# A helical minibinder against the anaerobic ribonucleoside-triphosphate reductase-activating protein

The surface this binder covers on the anaerobic ribonucleoside-triphosphate reductase-activating protein is made mostly of loops. Target residues Met9, Ile11 and Val17 form a hydrophobic patch, bordered by polar residues including Arg7, Lys8, Asn61 and Asn63. The 86-residue binder lays its second and third helices across this surface.

Target sequence: MKYNKIRKMDISDGPGVRVSIFMQGCAFNCKNCFNPETHDFNGGKEFTDDTIKRVMELCENENVEGLSILGGEPMHPKNIEGTTKLAKTFKEKFPNKNLWAWTGFQFDKDLKDKEVLKYIDVLVDGQYADELHNPTLSWRGSENQRVIDVQKSLKNGEVTVWEDAS

Starting binder: SYKARLLAEVASLVRQIIAYAKMIYDKNREKFKQNPKLYKRFRKLVNSLIALIRIIGNKLEDDSLEETIEVLKQLLQKMKDFLANH

Computed backbone of the complex, before any changes:
């Protein structure tokens, strides 16, 4: 498993100032993808336990609101084990910070039974659809994508859209 | 020195962001009263500046000035876009 980059201070991929990690590898062929450099599964850097340790160190800062996991496809079968380990480690260490993730998969169709969902607060799901691009949208690139409150959705048994509570 | 130049650029970007925040607030006083959701989005930008300044002050990662400048430029652009759209 590989990752493309880590941002120490990210204001564009979720609320507040965040740490973000861009996973490497994506099998979706979305037209005009925002992160084409993350598509090649053989690209990027080796994702190891030291990578997780570094992300945790960056998230210790009290002014970091949370962690964002995006990039290529964090939920791809080649990546989901590492993404789950990172997400679990983050929420165990920082139960009061939020975890956001982006995926081209659909929460209720593709991911409903996945362990990683236990640790995600907000999931932006759905493939980027260039024909539905809307630059005024928050946190997503196209109108077909959803911003999901994962923990409420799991509790209620139905998809619940995230409300901007902060 | 190189570090002194980077610190001066940080200070300049912070001053510009504050100036844009003042312009946005002055232009939209009435709109913010009638649209709390819009005001909340504006306040998130201001709070991002405050959080960035506090992270910079921590100095645990003494070689982060270039990344700091890049993220401040992004925040400045978000302020400019907000002013243009509202």
């Amino acid at each position: 498993m590989k990752y493309n980059k880590i941002r120490k201070m990210d204001i564009s991929d979720g609320p507040g100032v965040r740490v973000s990690i861009f996973m490497q590898g994506c099998a979706f062929n979305c037209k005009n993808c925002f992160n084409p450099e993350t598509h090649d599964f053989n690209g990027g850097k080796e994702f190891t336990d030291d990578t997780i340790k570094r992300v945790m160190e960056l998230c210790e800062n009290e002014n970091v609101e949370g962690l964002s996991i995006l990039g290529g496809e964090p939920m791809h079968p080649k990546n989901i084990e590492g993404t789950t380990k990172l997400a679990k480690t983050f929420k165990e260490k920082f139960p009061n910070k939020n975890l956001w993730a982006w995926t081209g998969f659909q929460f209720d169709k593709d991911l409903k039974d996945k362990e990683v969902l236990k640790y995600i607060d907000v999931l932006v799901d759905g493939q980027y659809a260039d024909e539905l691009h809307n630059p005024t949208l928050s946190w997503r690139g196209s109108e077909n994508q959803r911003v999901i409150d994962v923990q409420k959705s799991l509790k209620n048994g139905e998809v619940t859209v995230w409300e901007d509570a902060s | 020195s190189y570090k002194a130049r980077l610190l001066a650029e940080v200070a300049s970007l912070v001053r510009q962001i504050i100036a844009y925040a003042k312009m946005i607030y002055d232009k939209n006083r009435e709109k913010f009263k009638q649209n709390p959701k819009l005001y909340k989005r504006f306040r998130k930008l201001v709070n991002s500046l405050i959080a960035l300044i506090r992270i910079i002050g921590n100095k645990l990662e003494d070689d982060s000035l270039e990344e700091t400048i890049e993220v401040l430029k992004q925040l400045l652009q978000k302020m400019k876009d907000f002013l243009a759209n509202h």

All structures and binding effects here are computed rather than measured, and may be mistaken. Each mutant is compared with the baseline, the best design up to that point, and every swap is in the binder.

## The hydrophobic patch and its border

In L52W/K78I, the original Leu52 of helix 2 rests against target Met9 and Val17, and Lys78 of helix 3 against target Ile11. Carrying these swaps, the binder is predicted to attach far less firmly. No reliable bound arrangement emerges. Tryptophan may be too bulky for the leucine's space, though either swap could be responsible.

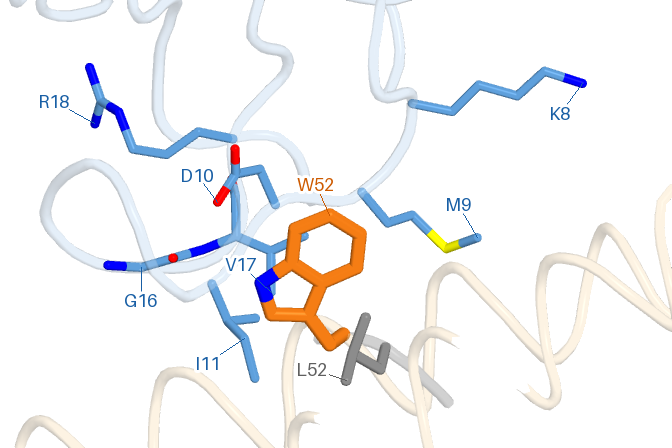
L52W laid onto the baseline's pose, with the old side chain gray, the new one orange, and target residues including Met9, Ile11 and Val17 blue. Only one of the repeated predictions is pictured each time, with dashes for its possible hydrogen bonds; the text follows the consensus of the predictions, so the two can differ.

S48G/A51F changes Ser48, which grazes target Gly16 and Val17, and Ala51, which sits against that valine. The computed effect is strongly unfavorable for binding, and the binder's placement becomes uncertain. Glycine tends to destabilize helices, while a phenylalanine ring may not fit where a methyl group does.

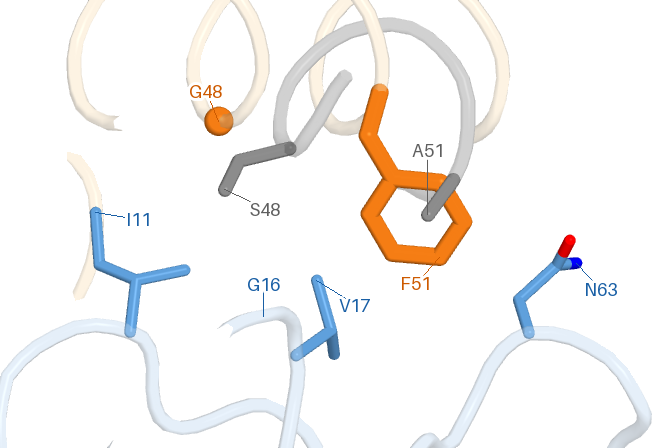
A51F and S48G beside target Ile11, Gly16, Val17 and Asn63.

K40T/K44Q replaces two helix 2 lysines that brush the target's tail, at Asp164 and Ser166 respectively. Predicted binding resembles that of the baseline. Neither new residue holds a steady contact, suggesting that these light touches contribute little.

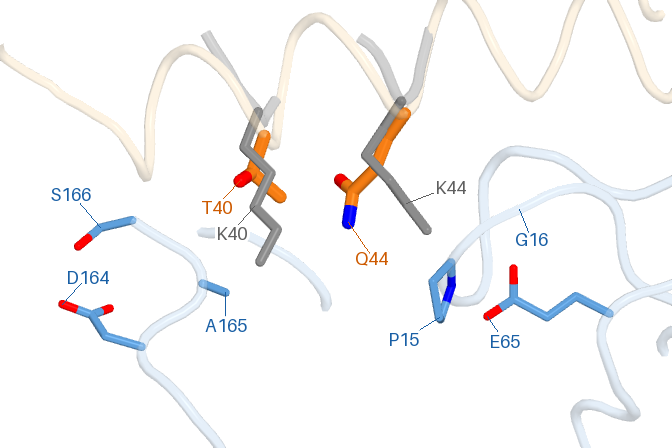
K44Q and K40T with target Asp164, Ala165 and Ser166.

Consider V71D/L75I on helix 3, where Val71 lies against target Met9 and Ile11, and Leu75 against the same isoleucine. Predicted affinity is sharply lowered, and the complex cannot be modelled with confidence. Burying aspartate's charge among hydrophobic groups is a likely cost, although the differently branched Ile75 may contribute.

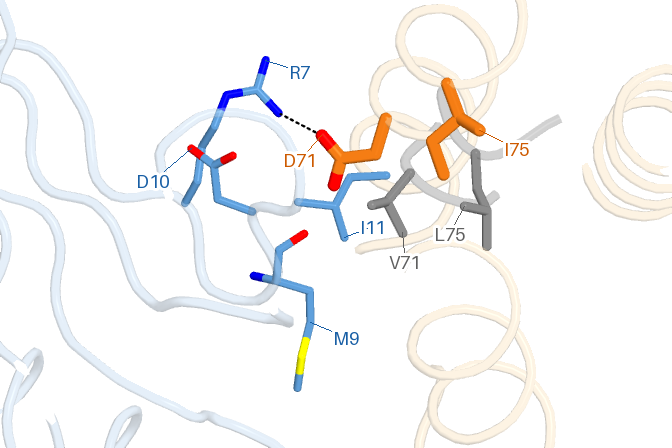
V71D and L75I beside target Met9 and Ile11.

R54F/E67D alters binder Arg54, which leans on target Asn63, and Glu67, which touches target Lys8 and hydrogen-bonds to the backbone of Lys8 and Met9. With this pair, the binder is expected to attach about as firmly as before. Phe54 keeps the asparagine contact, while the shorter Asp67 has no steady partner. Either the glutamate's bonds matter little in this setting or the phenylalanine compensates.

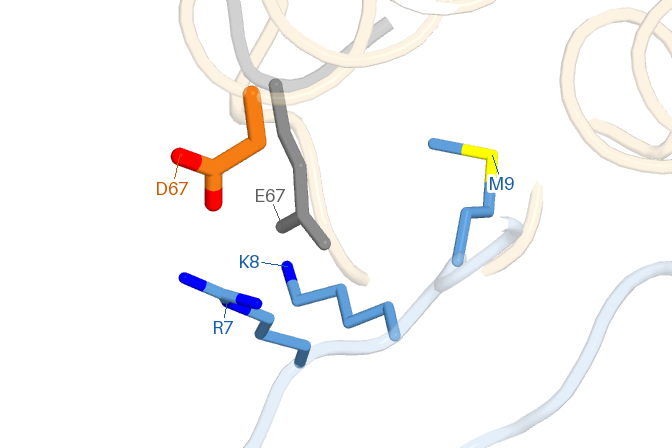
E67D with target Arg7, Lys8 and Met9.

L52K/N58L replaces the leucine against target Met9 and Val17, along with Asn58, which only skims target Asn61. The modelled effect on binding is very unfavorable, leaving no dependable picture of the complex. Both mutants that change Leu52 fare poorly, consistent with a need for a medium-sized hydrophobic residue, though neither isolates the position.

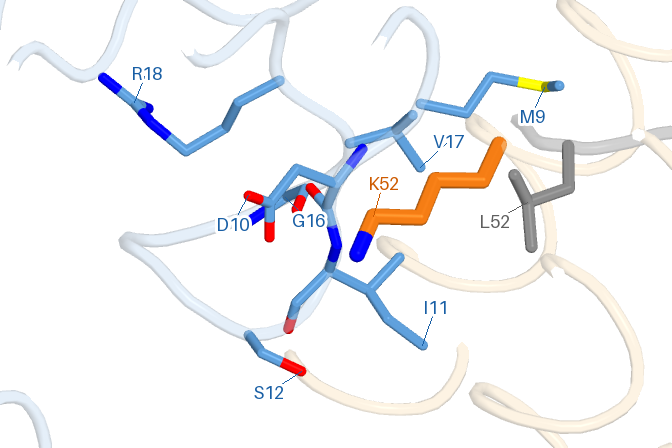
L52K laid onto the baseline's pose, near target Met9, Ile11 and Val17.

In E61W/T68V, the binder's original loop residue Glu61 forms salt bridges with target Lys8 and target Arg54, while Thr68 lightly touches target Met9. Predicted binding trails that of the baseline. The binder's position is unresolved, so contacts cannot explain the decline.

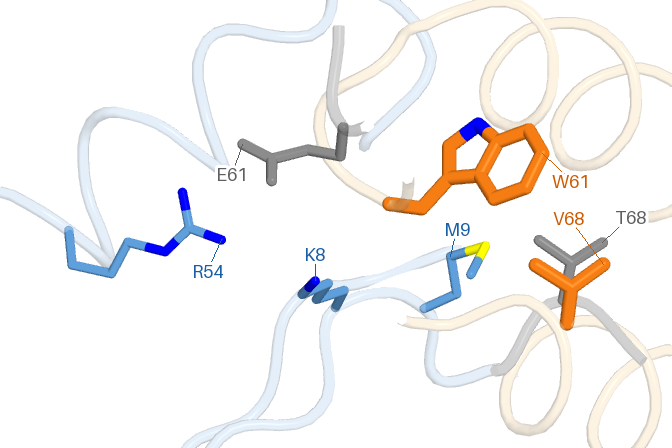
E61W and T68V with target Lys8, Met9 and Arg54.

Take A51L/N58S, which changes the alanine against target Val17 and the asparagine just reaching target Asn61. Computed affinity is greatly lowered, with no trustworthy bound structure. Leucine, like phenylalanine earlier, may overfill a tight space at position 51, although each comes with a second swap.

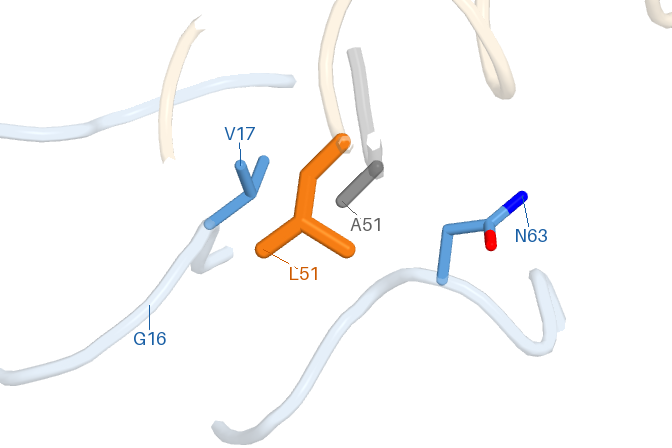
A51L beside target Gly16, Val17 and Asn63.

S48I/V71T replaces the serine grazing target Gly16 and Val17, and the valine against target Met9 and Ile11. Carrying both, the binder is predicted to attach far more firmly, and this mutant becomes the baseline.

Ile48 nestles against target Ile11 and Gly16. Thr71, similar to valine in shape, keeps the old contacts and adds a hydrogen bond to the backbone of target Met9. Target Arg7 also gains packing from binder Glu67 and a salt bridge from binder Glu70. Fuller hydrophobic coverage and a partnered, uncharged hydroxyl could both help, but their shares cannot be separated.

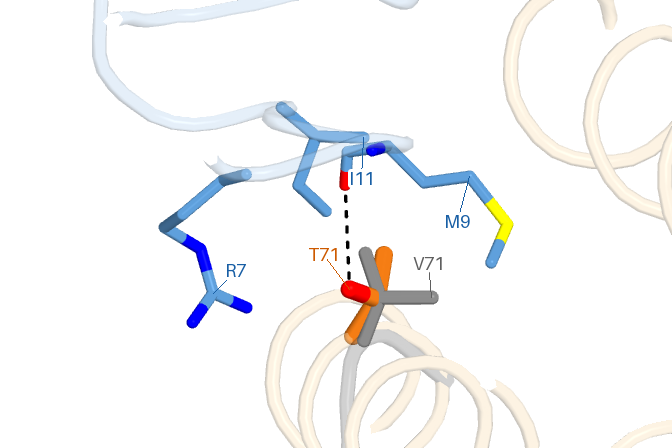
V71T with target Arg7, Met9 and Ile11.

## The polar rim and the binder's connecting loop

D63Y/E67F exchanges two acids for aromatics. In the baseline, Asp63 forms a salt bridge with target Lys8, while Glu67 lies along target Arg7 and Lys8 and bonds to the backbone of Lys8 and Met9. The predicted effect is highly unfavorable for binding. Tyr63 scarcely reaches the lysine, and Phe67 meets the methionine but cannot make those hydrogen bonds. Binder Glu70 loses its salt bridge and Thr71 its packing against target Met9, suggesting that the whole local network is disturbed.

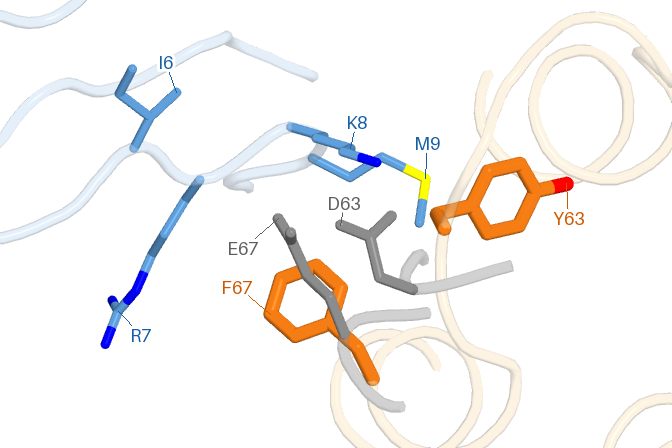
E67F and D63Y beside target Arg7, Lys8 and Met9.

K40R/N58Q changes Lys40, which now touches target Ser166 and bonds to its backbone, and Asn58, which brushes target Asn61 and Asn63. Predicted binding surpasses that of the baseline, so both swaps are carried forward. Gln58 hydrogen-bonds to target Asn61, whereas Arg40 only grazes the serine and binder Ile55 loses contact with target Val17. Glutamine's extra reach is a plausible explanation, though it is not tested alone.

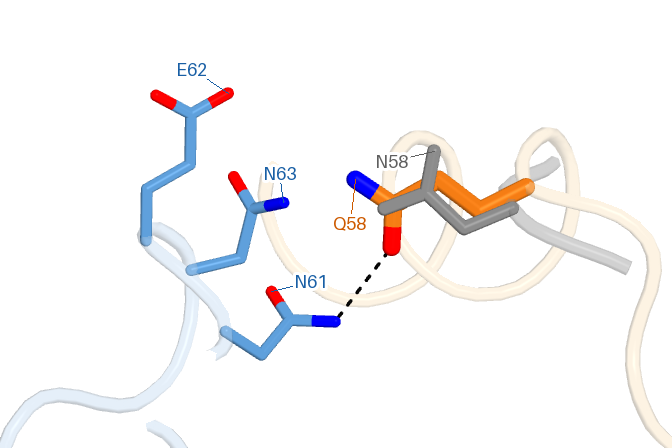
N58Q with target Asn61, Glu62 and Asn63.

Consider V14I/K78R, where Val14 of helix 1 has no lasting target contact and Lys78 rests on target Ile11. Modelled affinity is essentially unchanged, and the baseline stays. Ile14 also lacks a steady partner. Arg78 bonds to the backbone of target Ile11, but binder Leu75 loses its packing there, so gain and loss may cancel.

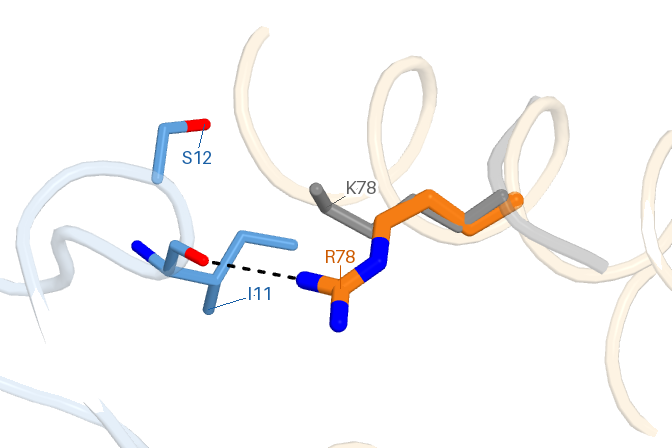
K78R beside target Ile11 and Ser12.

L60M/E61R alters the binder's loop, where Leu60 skims target Met9 and Glu61 pairs with target Lys8 and Arg54. The binder is expected to hold with roughly equal firmness, and neither swap is kept. Met60 brushes target Leu58 and Asn61. Arg61 forms a salt bridge with target Glu57 but lies against the like-charged target Arg54.

Elsewhere, binder Leu52 reaches target Ile11, and target Lys8 trades a hydrogen bond with binder Ser64 for a backbone hydrogen bond involving binder Asp62. The loop appears to exchange one set of interactions for a comparable one.

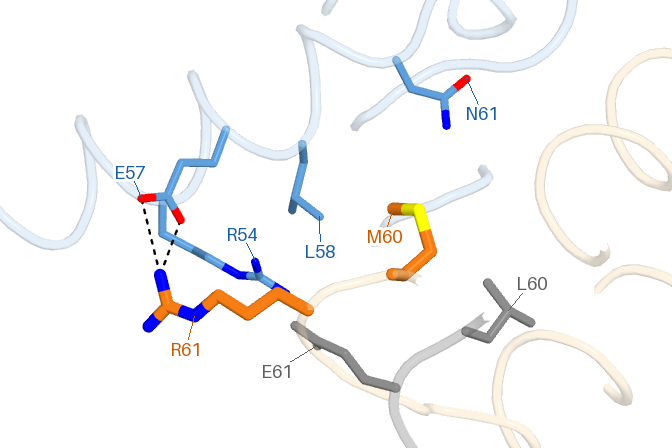
E61R and L60M with target Arg54, Glu57, Leu58 and Asn61, the old binder laid onto the new pose.

## Around target Met9 and Ile11, and out to the tail

In T68G/Q74I, the original Thr68 sits against target Met9, while Gln74 touches target Ile11 and hydrogen-bonds to target Ser12. The computed effect is favorable for binding, making this the new baseline. Gly68 hardly meets the methionine, and Ile74 keeps the isoleucine contact without the hydrogen bond.

Binder Leu52 and Ile55 gain packing on target Ile11 and Val17 respectively, and binder Lys44 bonds to target Ser166, though binder Glu61 loses its bridge to target Arg54. A smaller residue at 68 and a more hydrophobic one at 74 may together let the helices settle better on the patch.

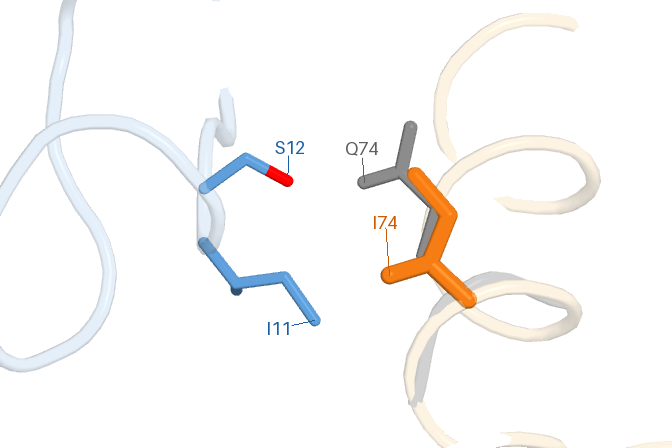
Q74I with target Ile11 and Ser12.

K44Q/D63E changes Lys44, which forms a salt bridge with target Asp164 and bonds to target Ser166, and Asp63, which pairs with target Lys8. Predicted binding is close to that of the baseline, which is retained. Gln44 merely brushes the serine, and Glu63 has no steady contact. These salt bridges probably add little, as is common where water competes for the charges.

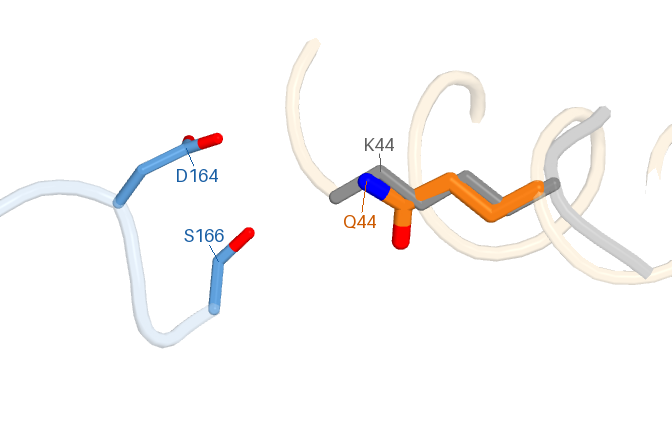
K44Q beside target Asp164 and Ser166.

Now take R40K/I48P, where Arg40 grazes target Ser166 and Ile48 covers target Ile11, Gly16 and Val17. Expected affinity falls steeply. Lys40 bonds to the backbone of target Ala165, but Pro48 makes only faint contact with the patch. Binder Lys44 loses its bond to target Ser166, and Lys78 its packing on target Ile11. Proline is the likelier cause, since it both distorts helices and offers less hydrophobic surface.

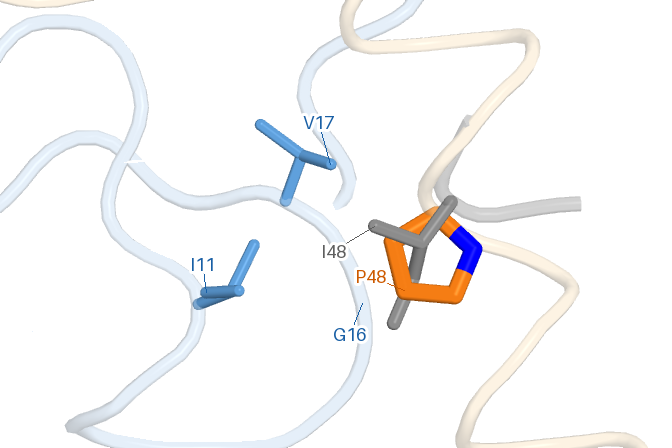
I48P with target Ile11, Gly16 and Val17.

E67D/L75M changes Leu75, which rests on target Ile11, and Glu67, which runs along target Arg7, Lys8 and Met9, pairing with the arginine and bonding to the backbone of the other two. With these swaps, the binder is predicted to attach much less firmly. Met75 keeps its contact. Asp67 retains the salt bridge and the bond to target Lys8 but loses its packing and the bond to target Met9, while binder Ala51 parts from target Val17.

Aspartate may be too short for this arrangement. However, E67D belongs to a neutral pair on the starting design, so either its cost depends on its surroundings or L75M bears some of the blame.

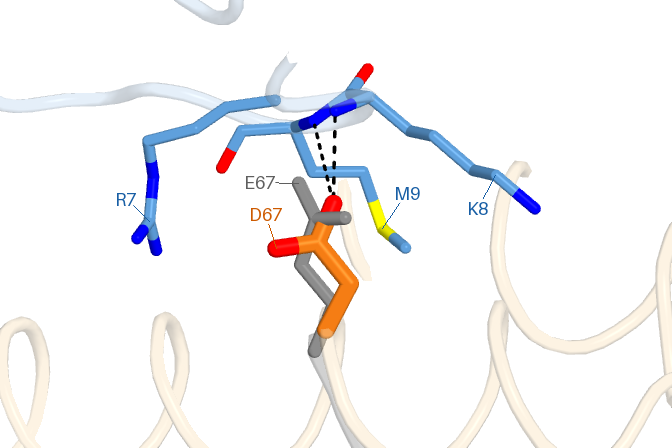
E67D beside target Arg7, Lys8 and Met9.

## The interface as a whole

The best design overall is the T68G/Q74I mutant, which differs from the start by K40R/S48I/N58Q/T68G/V71T/Q74I and is predicted to bind far more strongly.

Final binder: SYKARLLAEVASLVRQIIAYAKMIYDKNREKFKQNPKLYRRFRKLVNILIALIRIIGQKLEDDSLEEGIETLKILLQKMKDFLANH

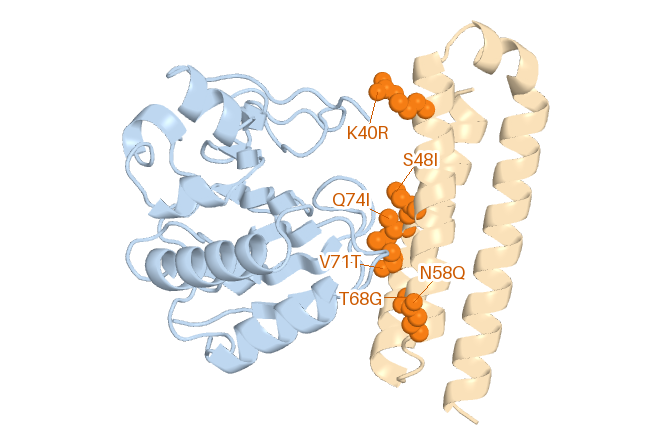
The final complex, with the target pale blue, the binder pale orange, and side chains that differ from the start as orange spheres.

The predictions favor close hydrophobic coverage of target Met9, Ile11 and Val17. The binder supplies medium-sized aliphatic residues at 48, 52, 55, 74 and 75, with a small alanine at 51. Alongside them, the favored polar side chains reach specific partners: Thr71 and Glu67 bond to the target backbone around Met9, Glu67 and Glu70 pair with target Arg7, and Gln58 bonds to target Asn61.

Contacts with the target's tail appear more forgiving, and the binder's loop tolerates some changes but not all. The predictions argue against extra bulk at 51 or 52, charge at 52 or 71, glycine or proline at 48, and aromatics replacing the acids at 63 and 67 together. Because the swaps come in pairs, each preference at a single position remains an inference.